Minibinder mutations against a pyridoxamine 5'-phosphate oxidase family protein

Target sequence: MATWRDFENEAPELAAAVKRRFQQHESHVLATLRADGAPRVSGSEVAFHGPDLTFGSMPDARKAHDLQRDGRCAIHAHPAPDGDAKVSGTAVELTDPAAREAAGADPADDSHAFRLDLTDAVLTSVDQEQELLIVELWRPGHGVHVTKRH

Starting binder sequence: SEERPQEMVERILSGEYSATLESVAAEVREEIAAARARGDPIDRELIRKIAREPLAYYFEDLFFFLGFTNKESTRIMREVLDRFLEEFLGR

The two are predicted to dock like this:
Amino acid sequence: MATWRDFENEAPELAAAVKRRFQQHESHVLATLRADGAPRVSGSEVAFHGPDLTFGSMPDARKAHDLQRDGRCAIHAHPAPDGDAKVSGTAVELTDPAAREAAGADPADDSHAFRLDLTDAVLTSVDQEQELLIVELWRPGHGVHVTKRH
Amino acid sequence: SEERPQEMVERILSGEYSATLESVAAEVREEIAAARARGDPIDRELIRKIAREPLAYYFEDLFFFLGFTNKESTRIMREVLDRFLEEFLGR
Repeated sequence: MATWRDFENEAPELAAAVKRRFQQHESHVLATLRADGAPRVSGSEVAFHGPDLTFGSMPDARKAHDLQRDGRCAIHAHPAPDGDAKVSGTAVELTDPAAREAAGADPADDSHAFRLDLTDAVLTSVDQEQELLIVELWRPGHGVHVTKRH
Repeated sequence: SEERPQEMVERILSGEYSATLESVAAEVREEIAAARARGDPIDRELIRKIAREPLAYYFEDLFFFLGFTNKESTRIMREVLDRFLEEFLGR
């Protein structure tokens, strides 16, 4: 698993493109696991603070309880016609007040704050001149794998 | 805008969601009765904790659908919870 900074260091151009997709919209889709292992999808914002991709939840939301039980998750950036971005990994709840504040949480409330420890990132894009769908996959320590389809 | 969160609070606490709030109040009363039967001390903070989860469950998806940020949703729920305890549970 890797931090967002590790991703930036290993694949700077891909990390920048993925970050740009997340920053173009405020709301994204978060996938979490229910207690019985069934999937849940929820809305989520994403932020970038220091070395970390972070996100939050209002107190006692079901997605927050899912992540506290089993941090495995994925975040799909808001879909766009010209491509998609997604990240997967393990959410780690930030409970230390200094860590919460550094991640942008309001110290005056009991909302949840998480960082994502990444297992992979995917960017899908379109090269219209060449009429190609381009899929780029990054995994920590494995570089970037590129697939192109006509 | 800043008026959207306050408008949402008033909308939730009006008649539009009263059946939902009465359903949550019934669930909370059942949980309070169970806690009392176990011998747990019943105070406002316990009741607030009991009520927060079912309220979040019902309104979490609505707030996302209406485009509220996490910070806005947290603010709305804090005010709704305090008013819910007072108006629906007498606390």

The target was a pyridoxamine 5'-phosphate oxidase family protein from Actinomycetota, possibly a single domain of it. The site centred on its M58–A61 loop, together with the adjoining helix (R62, K63, H65), strand residues around G43 and an acidic loop carrying D109 and D110. The 91-residue binder met it mainly through helices 3 and 4. Each design was made from the current lead and compared with it, beginning with the starting sequence. All structures and binding effects here, however plausible, were computed rather than measured.

1. R52->K/E53->H/Y57->D ranked lower. Binder R52 had formed salt bridges with target D60 and D110, E53 had hydrogen-bonded to target H65, and Y57 had rested against target R62. The mutant could not be placed reliably, so its contacts were unknown. Lysine kept the charge but may have spanned the aspartates less well than arginine's broad guanidinium group.

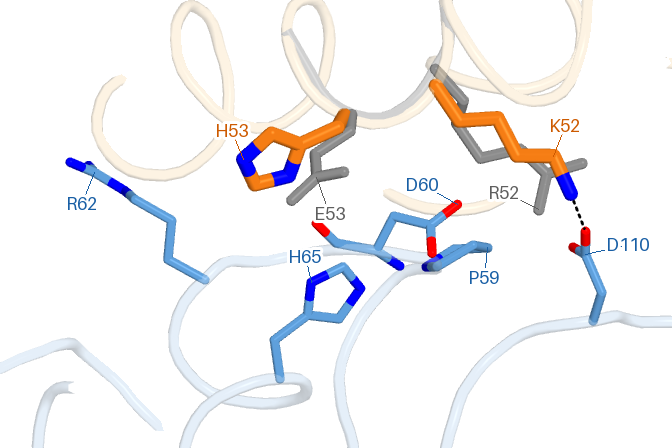
R52->K/E53->H beside target D60, H65 and D110, with old side chains in gray, new ones in orange and target residues in blue. Each close-up shows one of several predicted models, with close polar atoms joined by dashes; the text counts only contacts that most of the models share.

2. With E53->Q/E60->M, predicted binding was much weaker. Binder E60 had lain against target M58 and A61 and hydrogen-bonded to the backbone of R62. No dependable arrangement emerged for the mutant. Methionine is a poor substitute for a carboxylate as an acceptor for backbone amides, a likely cost, although the change opposite target H65 may also have mattered.

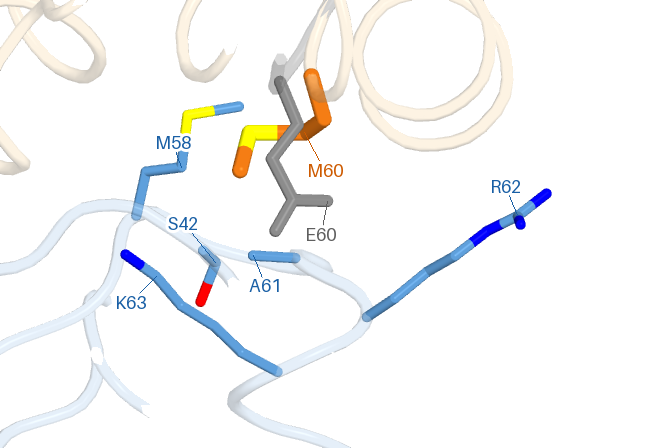
E60->M with target M58, A61, R62 and K63.

3. Y57->A/F64->W improved the modelled interface and became the current lead. Binder F64 had packed against target G43 alone, whereas W64 also reached V29 and S42 and hydrogen-bonded to S27. The larger indole, with its NH donor, plausibly suited this partly polar patch. Binder A57 still touched target R62, so the tyrosine ring seemed dispensable, though neither mutation was tested alone.

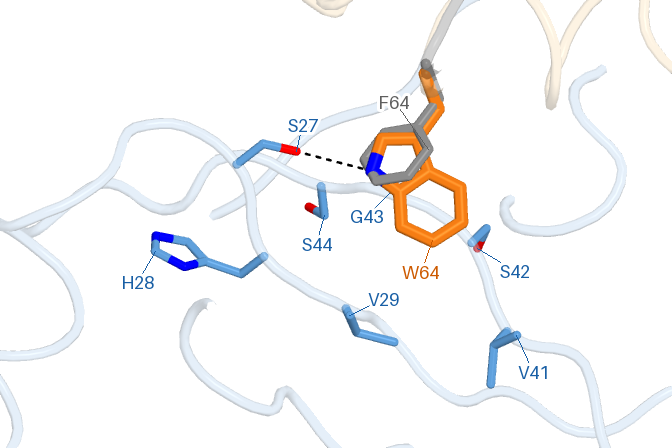
F64->W with target S27, V29, S42 and G43.

4. A56->L/E60->K was far less likely to bind, by the model. In the current lead, binder E60 hydrogen-bonded to the backbone of target R62 and K63, while A56 grazed the target's M58–A61 loop. The mutant's position was uncertain. Lysine probably brought the opposite charge to a spot suited to an anion, and leucine may have crowded the loop.

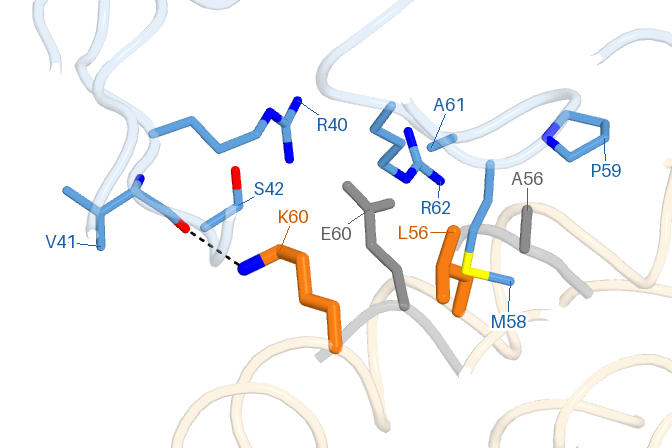
A56->L/E60->K with target S42, M58, P59, A61 and R62.

5. Predicted affinity was much lower for E60->L/F63->L/K71->M. Binder F63 had leaned on target M58, and K71 had only brushed target G104. With no trustworthy model of the new complex, the cause could only be inferred: leucine could not accept the hydrogen bonds made by binder E60, and losing the phenyl ring may have uncovered target M58.

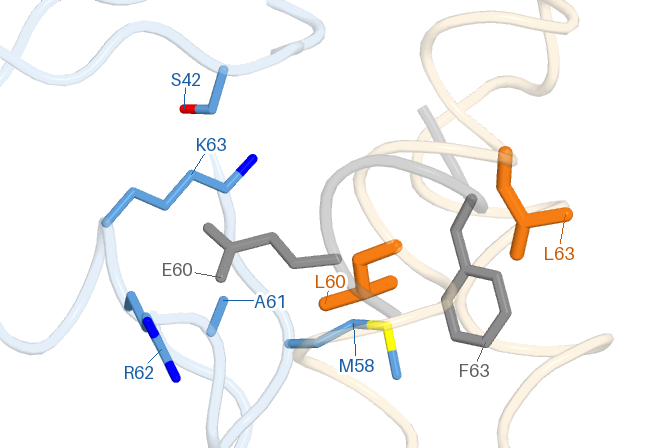
E60->L/F63->L with target M58, A61, R62 and K63.

6. E53->V/E87->T ranked higher and was carried forward. Binder E53 had by now only skimmed target D60 and H65, whereas V53 packed against D60. Binder A56 also settled against target D60, and binder R52 against target D110. Removing a carboxylate beside an aspartate may have eased repulsion. Binder position 87 had no lasting contact before or after, but its contribution was not separated.

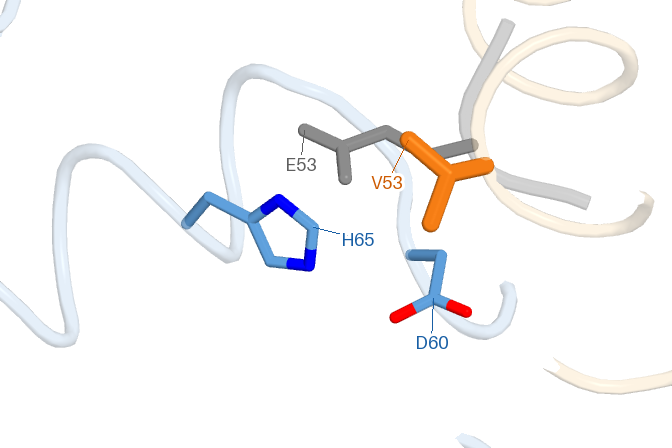
E53->V with target D60 and H65.

7. The modelled interface deteriorated with W64->S/K71->L/M77->V. Binder S64 hydrogen-bonded to the backbone of target G43 but gave up tryptophan's packing and its bond to target S27. Binder L71 reached target D106, and V77 still met target M58. Binder N70 traded hydrogen bonds to the target's S57 and M58 backbone for bonds to E45 and G56. The new contacts apparently did not repay the lost ones.

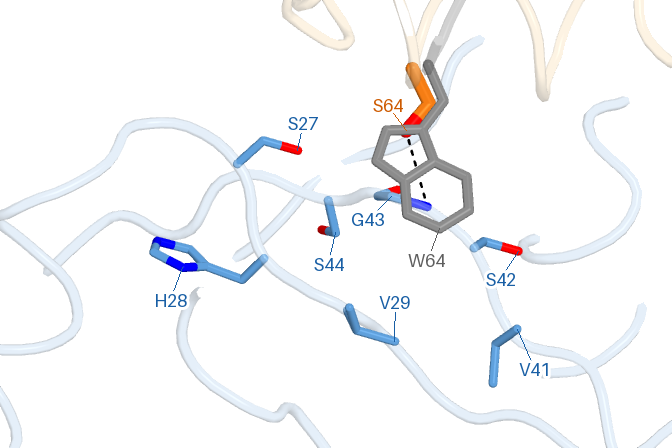
W64->S with target S27, V29, S42 and G43.

8. E60->Q/D61->N gave weaker predicted binding. In the current lead, both binder carboxylates formed salt bridges with target R62. Binder Q60 kept the hydrogen bonds to the target's R62 and K63 backbone and added one to S42, but N61 lost contact and the salt bridges disappeared. Since the amides largely preserved shape, the result suggested that negative charge mattered here.

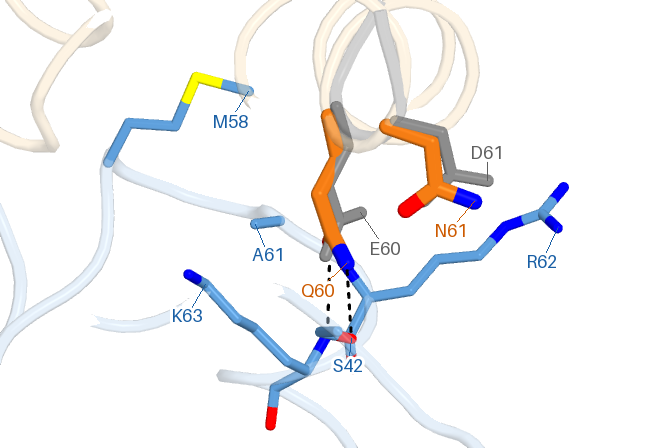
E60->Q/D61->N with target S42, A61, R62 and K63.

9. S14->G/F65->A left the ranking about the same and was not kept. Neither binder position, in helices 1 and 3 respectively, held a steady contact with the target before or after. Although F65 was next to W64 in the binder sequence, consecutive helical residues point in different directions, which may explain the tolerance.

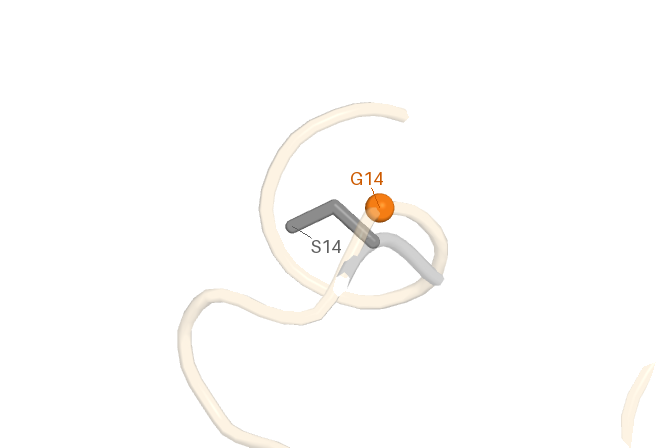
S14->G, with no target residue near enough to draw.

10. K49->R/R52->F/S73->P ranked far lower. Binder K49 had just reached target D60, R52 had paired with target D60 and D110, and S73 had sat against target M58. The mutant had no well-defined placement. Phenylalanine could not form those salt bridges, and proline may have distorted helix 4, so either could have contributed.

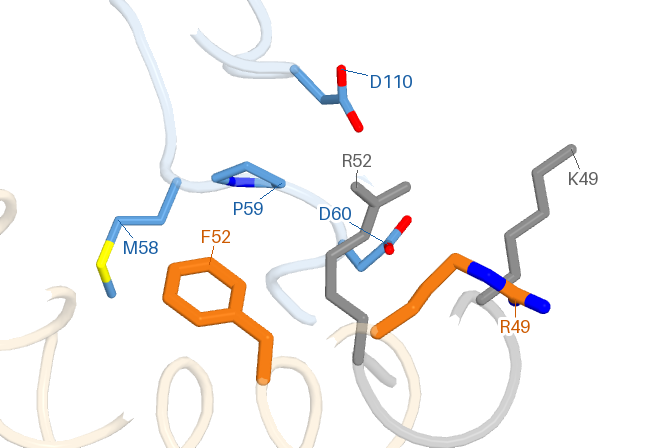
K49->R/R52->F with target P59, D60 and D110.

11. Predicted affinity was higher with A33->E/D40->E/M77->L, which became the current lead. Binder M77 had contacted target M58, and L77 covered P59 as well. Binder R52 stopped packing against target D110 but kept the salt bridge. The branched, less flexible leucine may have fitted the nonpolar part of the loop better. Binder positions 33 and 40 made no steady contact, though an indirect effect could not be excluded.

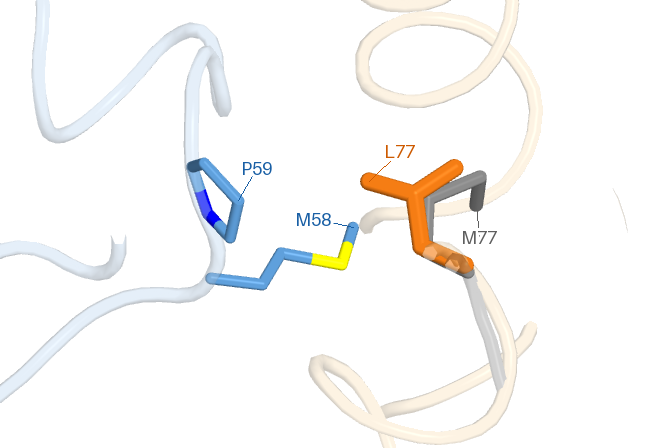
M77->L with target M58 and P59.

12. R52->M/T74->A/R78->K made predicted binding much weaker. Binder M52 still lay against target P59 and D60 but had no salt bridges to D60 or D110. Binder A74 kept target M58 and P59 while losing D109, and binder K78 failed to reproduce R78's salt bridge to that same aspartate. All three mutations loosened the hold on the acidic loop, which probably accounted for the large loss.

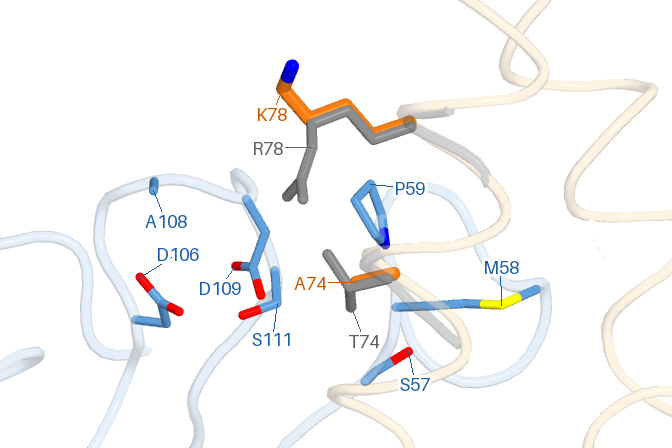
T74->A/R78->K with target M58, P59, A108 and D109.

13. By the model, A57->P/S73->G was less likely to bind. Binder P57 stayed against target R62, but G73 scarcely reached target M58, and binder E60 and L77 also lost their packing there. Binder V53 came away from target D60. Proline and glycine both tend to destabilize helices, so they may have shifted the surface that held the target loop.

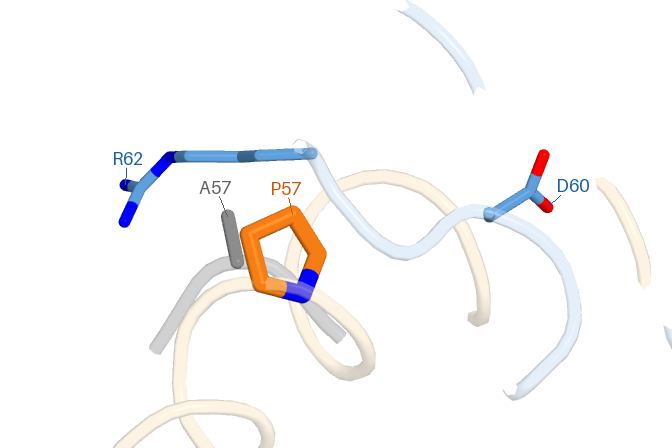
A57->P with target D60 and R62.

14. Predicted affinity was essentially unchanged by L13->M/R36->A, and the current lead stood. These binder positions, in helices 1 and 2, did not engage the target with either the old or the new side chains, consistent with the neutral result.

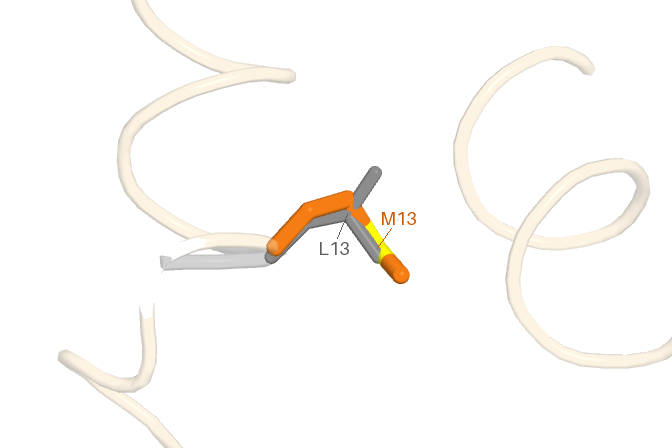
L13->M, with no target residue within drawing range.

15. E60->N/R78->K ranked lower. Binder N60 still touched target M58 and A61 but lacked the hydrogen bonds to the R62 and K63 backbone. Glutamine had kept those bonds in design 8, so asparagine was probably too short. Binder K78 again lost the salt bridge to target D109, suggesting that arginine's reach or geometry counted as well as its charge.

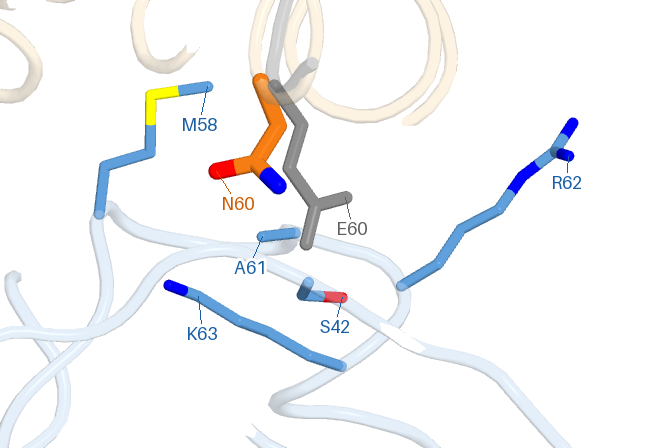
E60->N with target M58, A61, R62 and K63.

16. F59->L/E86->R made little difference to predicted binding and was not adopted. Binder position 59 only grazed target M58 as either residue, and position 86 stayed out of contact. The hydrogen bond from binder W64 to target S27 was lost, hinting that this bond was not essential.

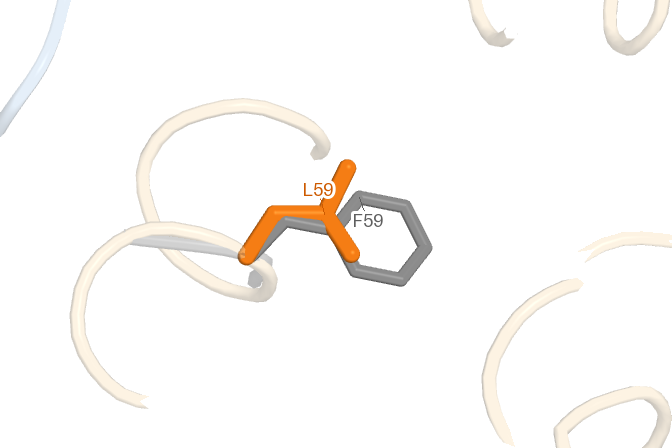
F59->L, with no target residue close enough to show.

17. R36->A/L46->V ranked about level with the current lead, which was retained. Neither binder position contacted the target steadily before or after. Binder E60 lost its packing against target M58 at no evident cost, in keeping with a mainly polar role.

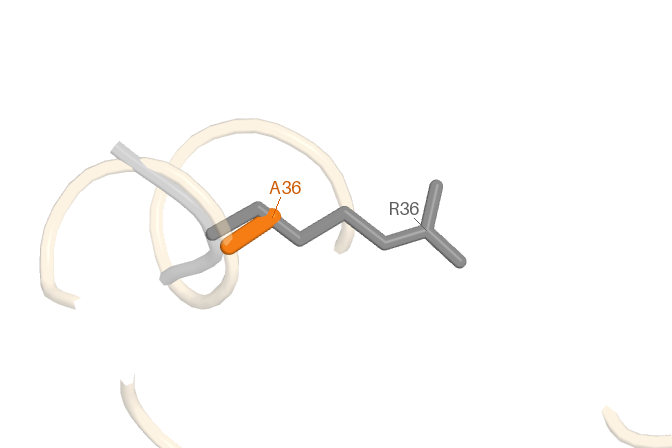
R36->A, with no target residue near enough to include.

18. With L13->M/L46->V, the modelled interface neither improved nor deteriorated appreciably, and the mutations were dropped. Both binder positions remained without steady contacts. Binder R52 regained packing against target D110, while binder W64 lost it against target V29; these shifts may have been minor or offset each other.

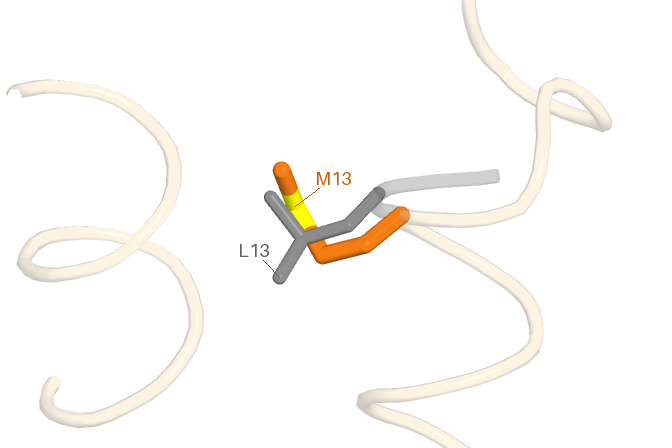
L13->M, shown without target residues because none lay close enough.

The best design overall was design 11, which ranked far higher than the start and had a confidently predicted interface. It carried A33->E/D40->E/E53->V/Y57->A/F64->W/M77->L/E87->T.

Final binder sequence: SEERPQEMVERILSGEYSATLESVAAEVREEIEAARARGEPIDRELIRKIARVPLAAYFEDLFWFLGFTNKESTRILREVLDRFLETFLGR

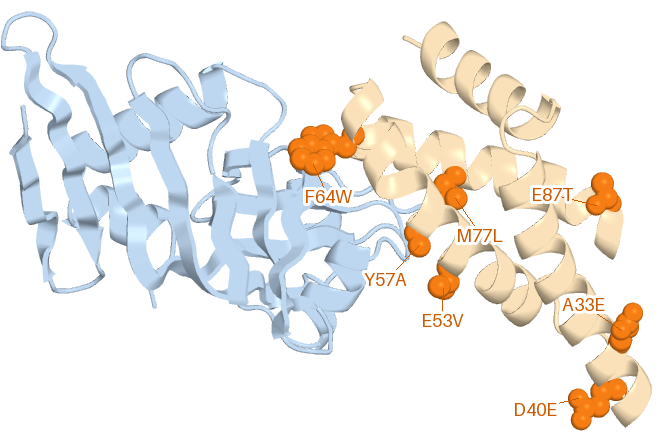
The whole final complex, with the target in pale blue, the binder in pale orange and side chains that differ from the start as orange spheres.

Because mutations always came in groups, the preferences at single positions remained inferences. The predictions favored a binder that matched the charges on both sides of the target's M58–A61 loop. On the basic side, that meant glutamate at binder position 60, long enough to reach the backbone of target R62 and K63, perhaps helped by binder D61. On the acidic side, it meant binder R52 facing target D60 and D110, and binder R78 and T74 facing target D109. Every design that replaced binder R52, E60 or R78 ranked lower.

For packing, the predictions favored binder F63, S73, T74 and L77 around target M58, and a large aromatic, W64, over target V29, S42 and G43. Compact, uncharged residues suited binder positions 53, 56 and 57. Binder N70 hydrogen-bonded to the target backbone but was never varied. The changes to avoid were neutralizing or reversing the key charges, swapping the interface arginines for lysine, shrinking W64, and putting proline or glycine into the contact faces of helices 3 and 4.